The target, an F5/8 type C domain-containing protein from Sporadotrichida: MEVKCATSFDERFDPNNVLNKDSKKFWVTTGLYPHELLIDLGGTKPINEIKFISTGARKIVIEGCKTTNASEFKKVGESKELMNKTGIQNETVRLTDAAPYCLIKFTIQEGWDDFTSVHNIDFN

The starting design, a minibinder of 65 residues: GIKIPKKMSKEEFLEALKEIRKEASNYPEAKEALYDLIEQVIMNPMPPELKKAVRELMKEFGINQ

The two are predicted to dock like this:
């Protein structure tokens, strides 16, 4: 699995940190929403839910693509409004359309603050 | 150089911001201190004005641009 594209990048806060279970590594965003990650699952994988660890996020939207060419995405899940609290939050989004996907777009649609971070994304 | 403790008061945070701007000519050391302040902003409660100041420094250093 790898992050193919992200709306922001820095070497210290690399988007691929979200695929690592090291809680001290994260991807950070600033500026105008939305903030997006395009994640290549490394093949076609059945996905029922997505678990993630974040700070500052208010609304997450999940889109899926069943091909590798990133030409056809559809919304396949979304979070409830996340809590406005300090520190990391663990959240689970059950997909409304559980199916095999090749690519997942993870979007921070809204946030509570100028900064958001994502520390891990897990696909089940 | 600029040292960023694990926990900072508002006053210590403001002093660190001033030192980072003052040491812009010593870019590698100032950039490392800014990375540590970004981590503080992510992991700890912070007033909005301090978060905004860190964001403006990120622009000056070309971080996430």

The site on the target combined strand residues, including V28, T30, F115 and S117, with loops carrying the aromatic F9, F13 and F26 and the charged D10, R12, D113 and D114. The binder faced it with helices 2 and 3, the loop between them and its C-terminal tail. All structures here were predicted, and every binding outcome was computed from them rather than measured. Each variant was compared with the parent, meaning the best design up to that point, and substitutions always refer to the binder.

Our calculations indicated that E39L, in helix 2, disfavored complex formation. Leucine rested against target F26 as the glutamate had, but carried no charge, and nearby binder D36 lost its salt bridge to target R12. Less charge pairing may have contributed, although the contacts did not settle the cause. The parent was kept.

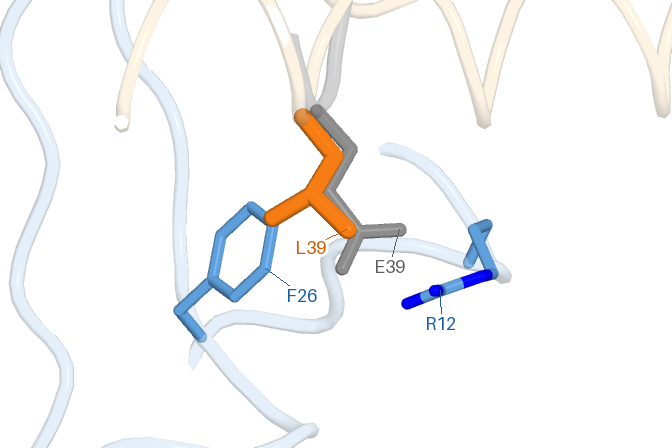
E39L beside target R12 and F26, with the old side chain in gray, the new one in orange and target residues in blue. Throughout, dashed lines are the polar contacts of just the one model drawn; the discussion ignores those that don't recur across predictions.

What V41I produced was essentially unaltered predicted binding. Valine and isoleucine are both hydrophobic and branched at the beta carbon, and either one lay against target F115 from helix 2. The extra carbon found no new partner, and valine stayed.

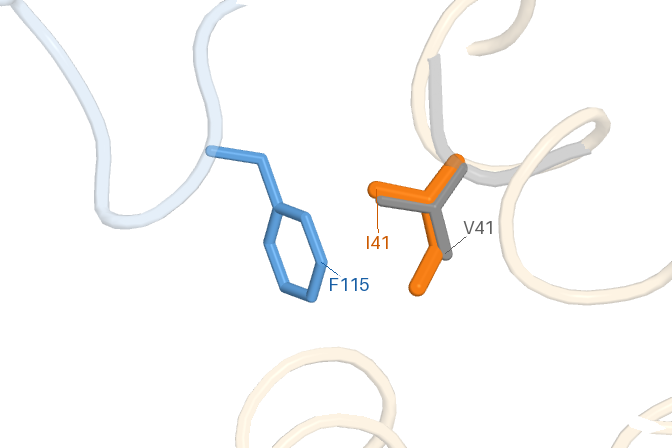
V41I next to target F115.

For P45V, in the loop after helix 2, the computed verdict was improved binding. Valine touched target T86 just as proline had, so the differences lay elsewhere. Binder E39 took over the salt bridge to target R12 from binder E32 and D36, and also reached target F13. Binder N64 gained target F9, while binder M43 left target I88. Removing the proline ring may have let the binder settle differently. This variant became the parent.

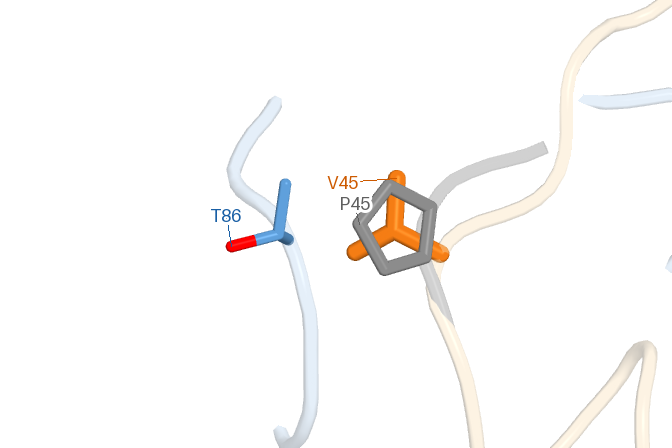
P45V next to target T86.

Put simply, Y35K, E39F, I42L and K51M together were predicted to make the binder stick far less tightly. No reliable bound arrangement emerged. In the parent, binder Y35 had hydrogen-bonded to target D10, E39 and K51 had paired with target R12 and D113, and I42 had nestled among target F26, V28, F115 and S117. With so much disturbed, no single substitution could be blamed, and the set was discarded.

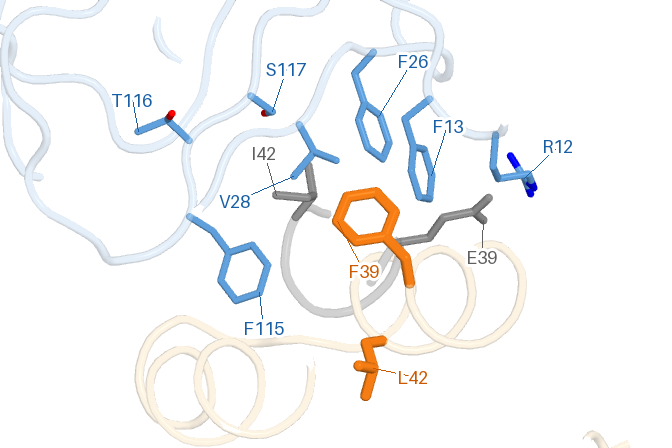
I42L and E39F laid onto the parent's pose, near target R12, F13, F26, V28 and F115.

The calculations indicated that V41I, now on the V45 parent, was neutral toward complex formation. Isoleucine again met only target F115, suggesting room for either side chain. The parent was unchanged.

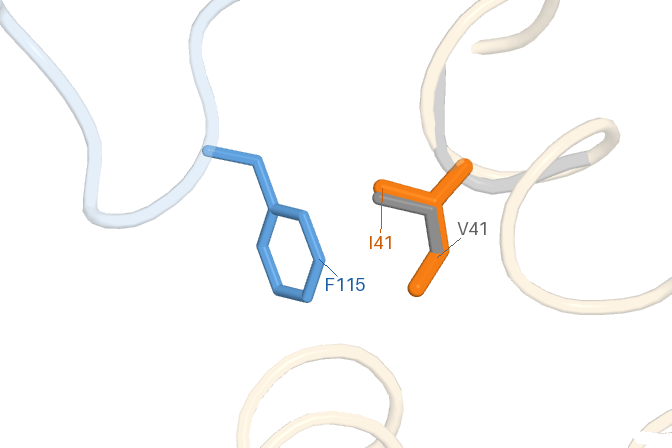
V41I alongside target F115.

Y35W, in helix 2, produced much weaker predicted binding. Tryptophan still covered target D10, R12 and F13, but the hydrogen bond that tyrosine had made to D10 was gone. Binder I42 also lost target V28, and binder R55 lost target T30 and F115, as though the larger ring had shifted the binder. New salt bridges from binder K31 to target D10, and from binder E32 and D36 to target R12, did not compensate. Tyrosine was retained.

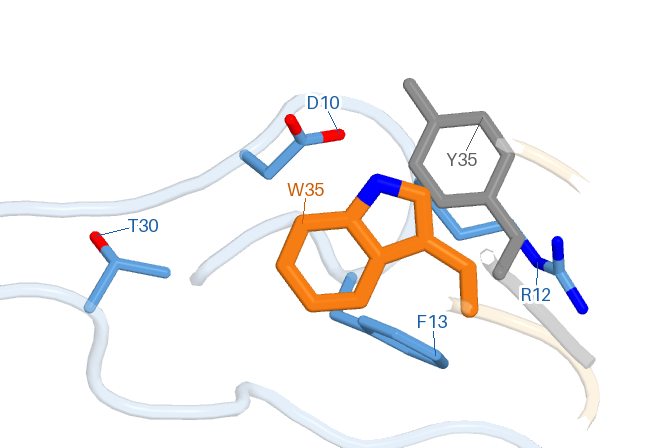
Y35W among target D10, R12, F13 and T30.

The computed verdict on Y35Q, E39A, K51R and V54H was sharply worsened binding. The complex could not be modelled with confidence. The set removed the binder's tyrosine ring and its glutamate partner for target R12, and put a polar histidine where helix 3 had offered valine to target F115. Even the conservative change at 51 could have altered the pairing with target D113. These effects could not be separated, and none was carried forward.

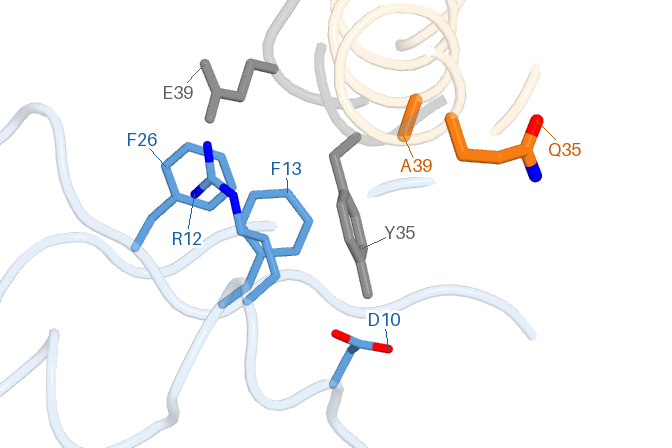
Y35Q and E39A placed on the parent's pose, with target D10, R12, F13 and F26.

With Y35E, V45G, I63L and N64S, the binder was expected to stick much less tightly. It had no dependable docked position. Glutamate at 35 would put a negative charge near target D10, and glycine would loosen the loop facing target T86. In the binder's tail, I63 had leaned on target D10, while N64 had hydrogen-bonded to the backbone of target D10 and V28, which a shorter serine might not reach. Any of these could have mattered, and the parent stood.

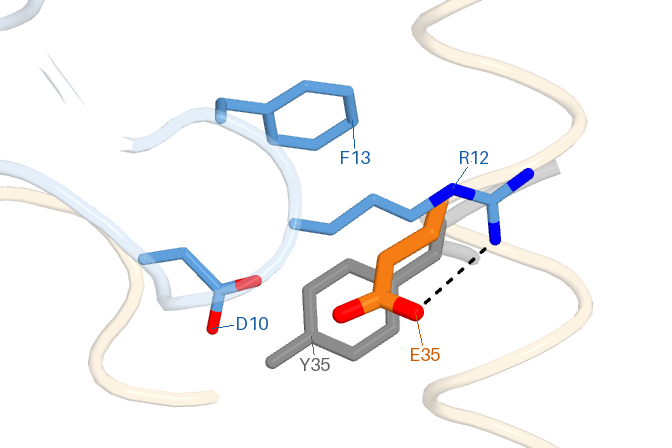
Y35E near target D10, R12 and F13.

Our calculations indicated that Y27D, in a binder loop, favored complex formation. Neither residue made a lasting contact with the target, so the interface contacts did not explain the gain. An effect on the binder's own loop or overall charge was possible. D27 passed into the new parent.

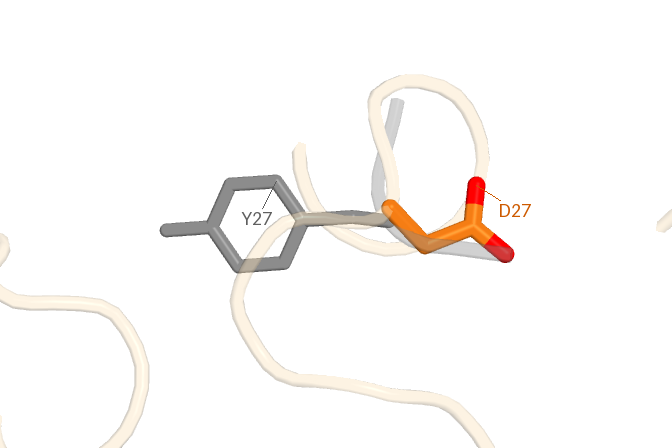
Y27D, with no target residue close enough to be drawn.

What K3G, V41I, V45P and R55M produced together was tighter predicted binding. Position 3 stayed clear of the target, and I41 kept the contact with target F115. The restored proline touched target T86, from which valine had drifted in this parent. In helix 3, methionine lay across target T30, D114 and F115 as arginine had, and its flexible, uncharged chain may have suited the nonpolar parts of that surface. No substitution could be credited alone, and all four entered the parent.

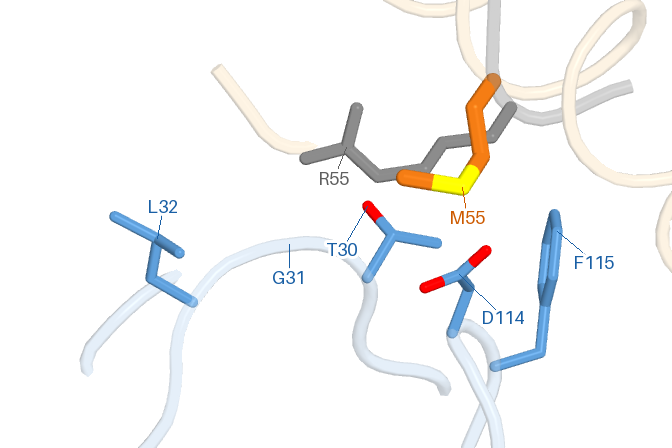
R55M against target T30, D114 and F115.

For E39I, the computed verdict was steady binding. Isoleucine kept the glutamate's contact with target F13 but gave up target F26 and the salt bridge to target R12, which binder E32 also lost. Those salt bridges were apparently dispensable here, a caution against attributing the earlier E39L result to charge alone. Glutamate stayed.

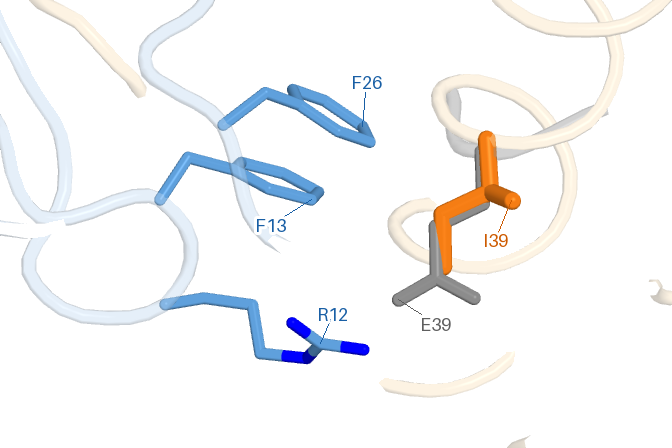
E39I near target R12, F13 and F26.

Put simply, I38L was predicted to make the binder stick far less tightly. Isoleucine in helix 2 had fitted against target F13 and V28, whereas the leucine variant yielded no trustworthy complex. These residues are isomers that branch at different carbons, so the spot probably selected for shape as well as hydrophobicity. The substitution was dropped.

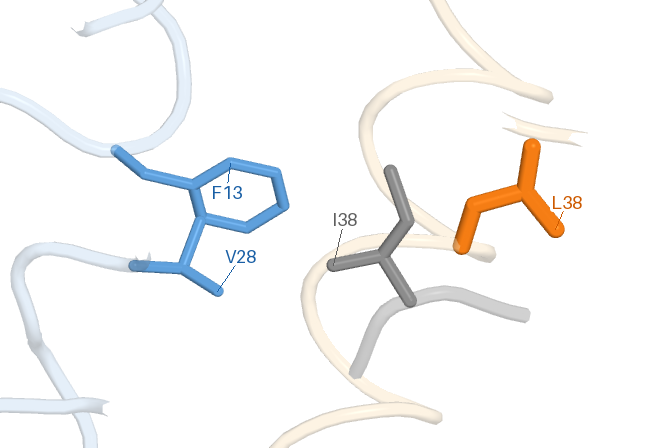
I38L superimposed on the parent's pose, beside target F13 and V28.

The calculations indicated that Y35K by itself strongly disfavored complex formation. No convincing bound structure was found. Lysine might in principle pair with target D10, but it lacks a flat ring to lay against target R12 and F13, and its charge could repel R12. Taken with Y35W, this suggested a need for both the ring and the hydroxyl of tyrosine, which was kept.

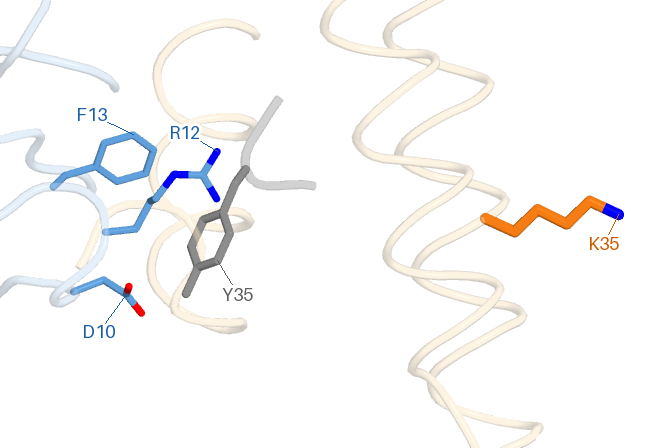
Y35K set onto the parent's pose, with target D10, R12 and F13.

M55H produced weaker predicted binding. Histidine still touched target T30 and F115 and even added a hydrogen bond to T30, but it lost methionine's contact with target D114. A short, rigid ring probably followed this surface less well than a long, flexible chain. Methionine remained.

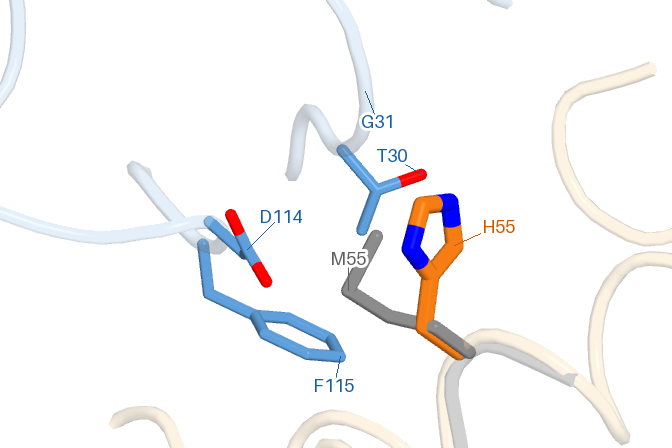
M55H near target T30, D114 and F115.

The computed verdict on E32D, K52R, M55F and G62N was greatly worsened binding. The shorter aspartate lost the salt bridge to target R12, while arginine at 52 gained one to target D114. Phenylalanine met target T30, G31 and F115 but, like histidine, missed D114. Position 62 only grazed target D10 before and after, yet binder N64 lost both target F9 and its hydrogen bond to the D10 backbone. Replacing the flexible glycine may have displaced the tail, though this was not tested alone. The set was rejected.

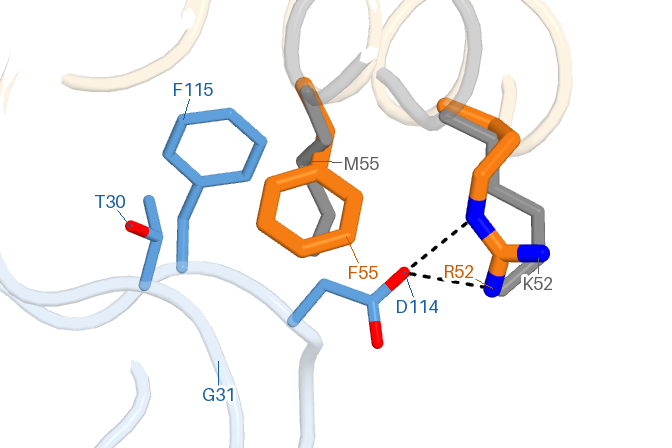
M55F and K52R with target T30, G31, D114 and F115.

With I63L, the binder was expected to stick much less tightly. Isoleucine had rested on target D10, but leucine scarcely reached it, and neighboring binder N64 again lost target F9 and the hydrogen bond to the D10 backbone. The beta-branched residue seemed to hold the tail where the asparagine could engage. The parent kept I63.

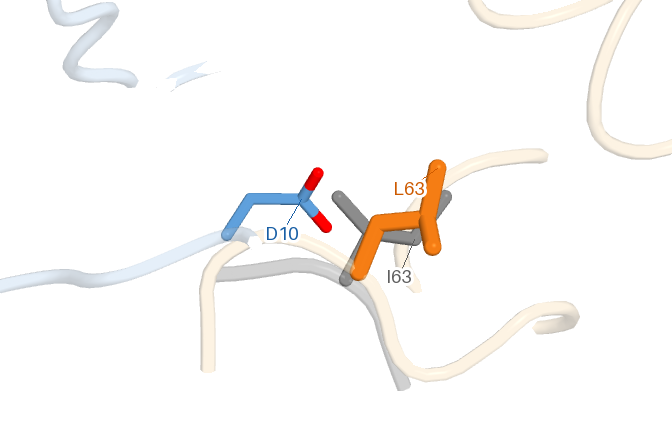
I63L next to target D10.

Our calculations indicated that E32K, E39K, M55L and M58Q heavily disfavored complex formation. The binder's placement became too uncertain to read. Both glutamates that had paired with target R12 were now positive, inviting repulsion, and the methionines over target T30 and F115 had given way to a branched and a polar residue. The individual costs were unknown, and the parent was retained.

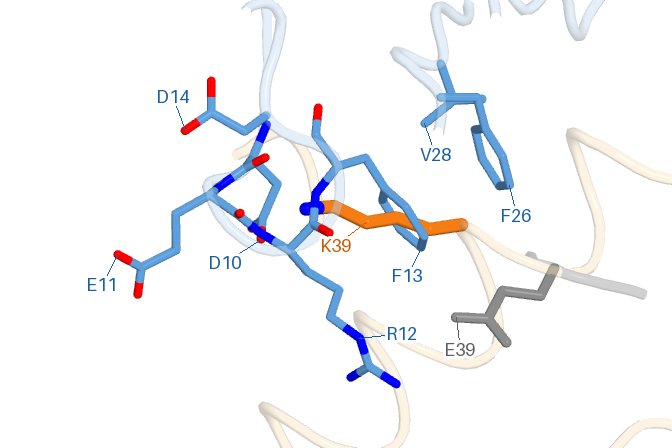
E39K overlaid on the parent's pose, near target R12, F13 and F26.

What I38T produced was far weaker predicted binding. Threonine preserved the beta branch and the contact with target F13, but this smaller, polar residue no longer reached target V28. Alongside I38L, this implied that the position needed isoleucine's branching and its nonpolar length together. Isoleucine stayed.

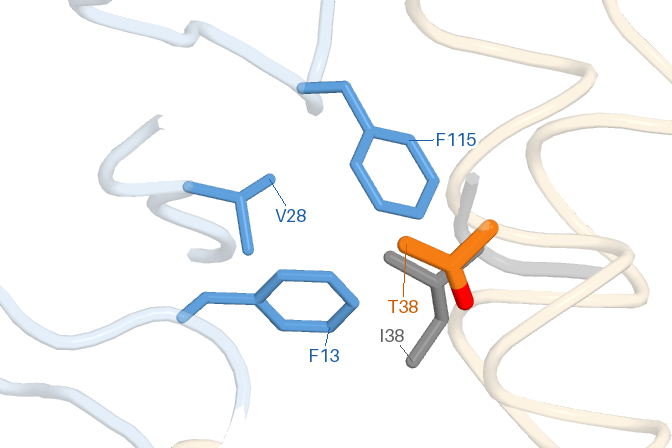
I38T with target F13, V28 and F115.

For I42P, P45N, I63E and N64K, the computed verdict was severely worsened binding. No credible complex was obtained. Proline would be likely to distort helix 2 where isoleucine had contacted target F26, V28, F115 and S117, and the loop residue facing target T86 changed too. In the tail, glutamate would confront acidic target D10, and lysine lacked the asparagine's amide. The damage could not be apportioned, and the set was discarded.

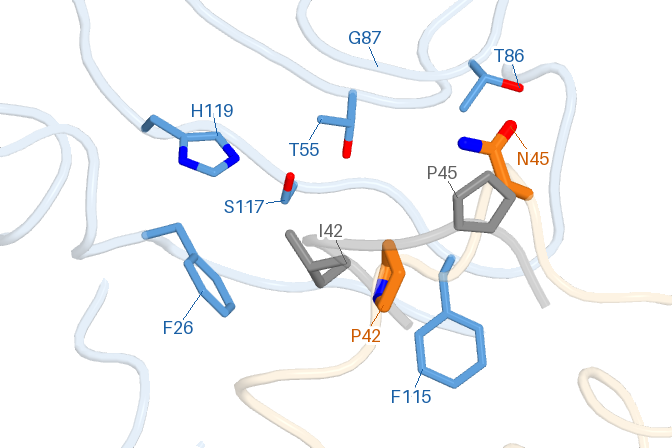
I42P and P45N mapped onto the parent's pose, near target F26, T86, F115 and S117.

The best design overall carried K3G, Y27D, V41I and R55M, with position 45 back at proline. It was predicted to bind far better than the starting design, through a confidently modelled interface.

Its sequence: GIGIPKKMSKEEFLEALKEIRKEASNDPEAKEALYDLIEQIIMNPMPPELKKAVMELMKEFGINQ

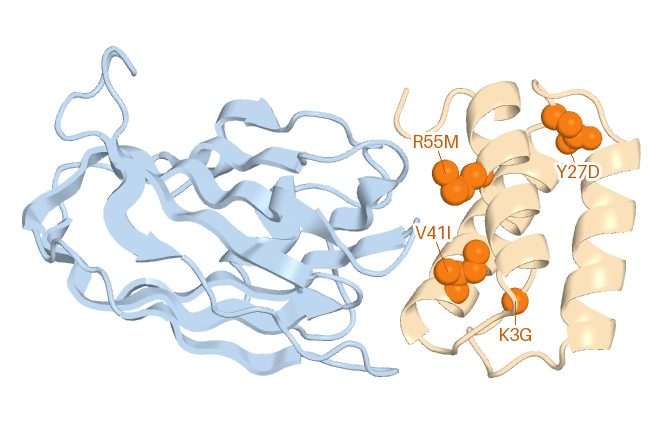
The whole final complex, with the target in pale blue, the binder in pale orange and side chains that differ from the start as orange spheres.

For this target, the predictions favored a close-fitting, largely hydrophobic face with well-placed hydrogen bonds. Helix 2 of the binder needed tyrosine at 35, bonding to target D10 and covering R12 and F13, and isoleucine at 38, spanning target F13 and V28. Target F115 was surrounded by binder I41, I42, V54, M55 and M58. Valine or isoleucine served at 41, and flexible methionine fared better than histidine at 55, while 42, 54 and 58 were never changed alone. In the tail, the models favored I63 on target D10, with binder N64 bonding to the target backbone.

Binder E32 and E39 paired with target R12, and binder K51 with target D113, but the R12 pairs could be lost at little predicted cost, and added salt bridges or hydrogen bonds did not guarantee a gain. The predictions argued against replacing Y35, against even a leucine swap at 38 or 63, and against disturbing the tail. Less firmly, since the evidence came from combined substitutions, they discouraged positive charges facing target R12, negative charges facing target D10 and proline within helix 2.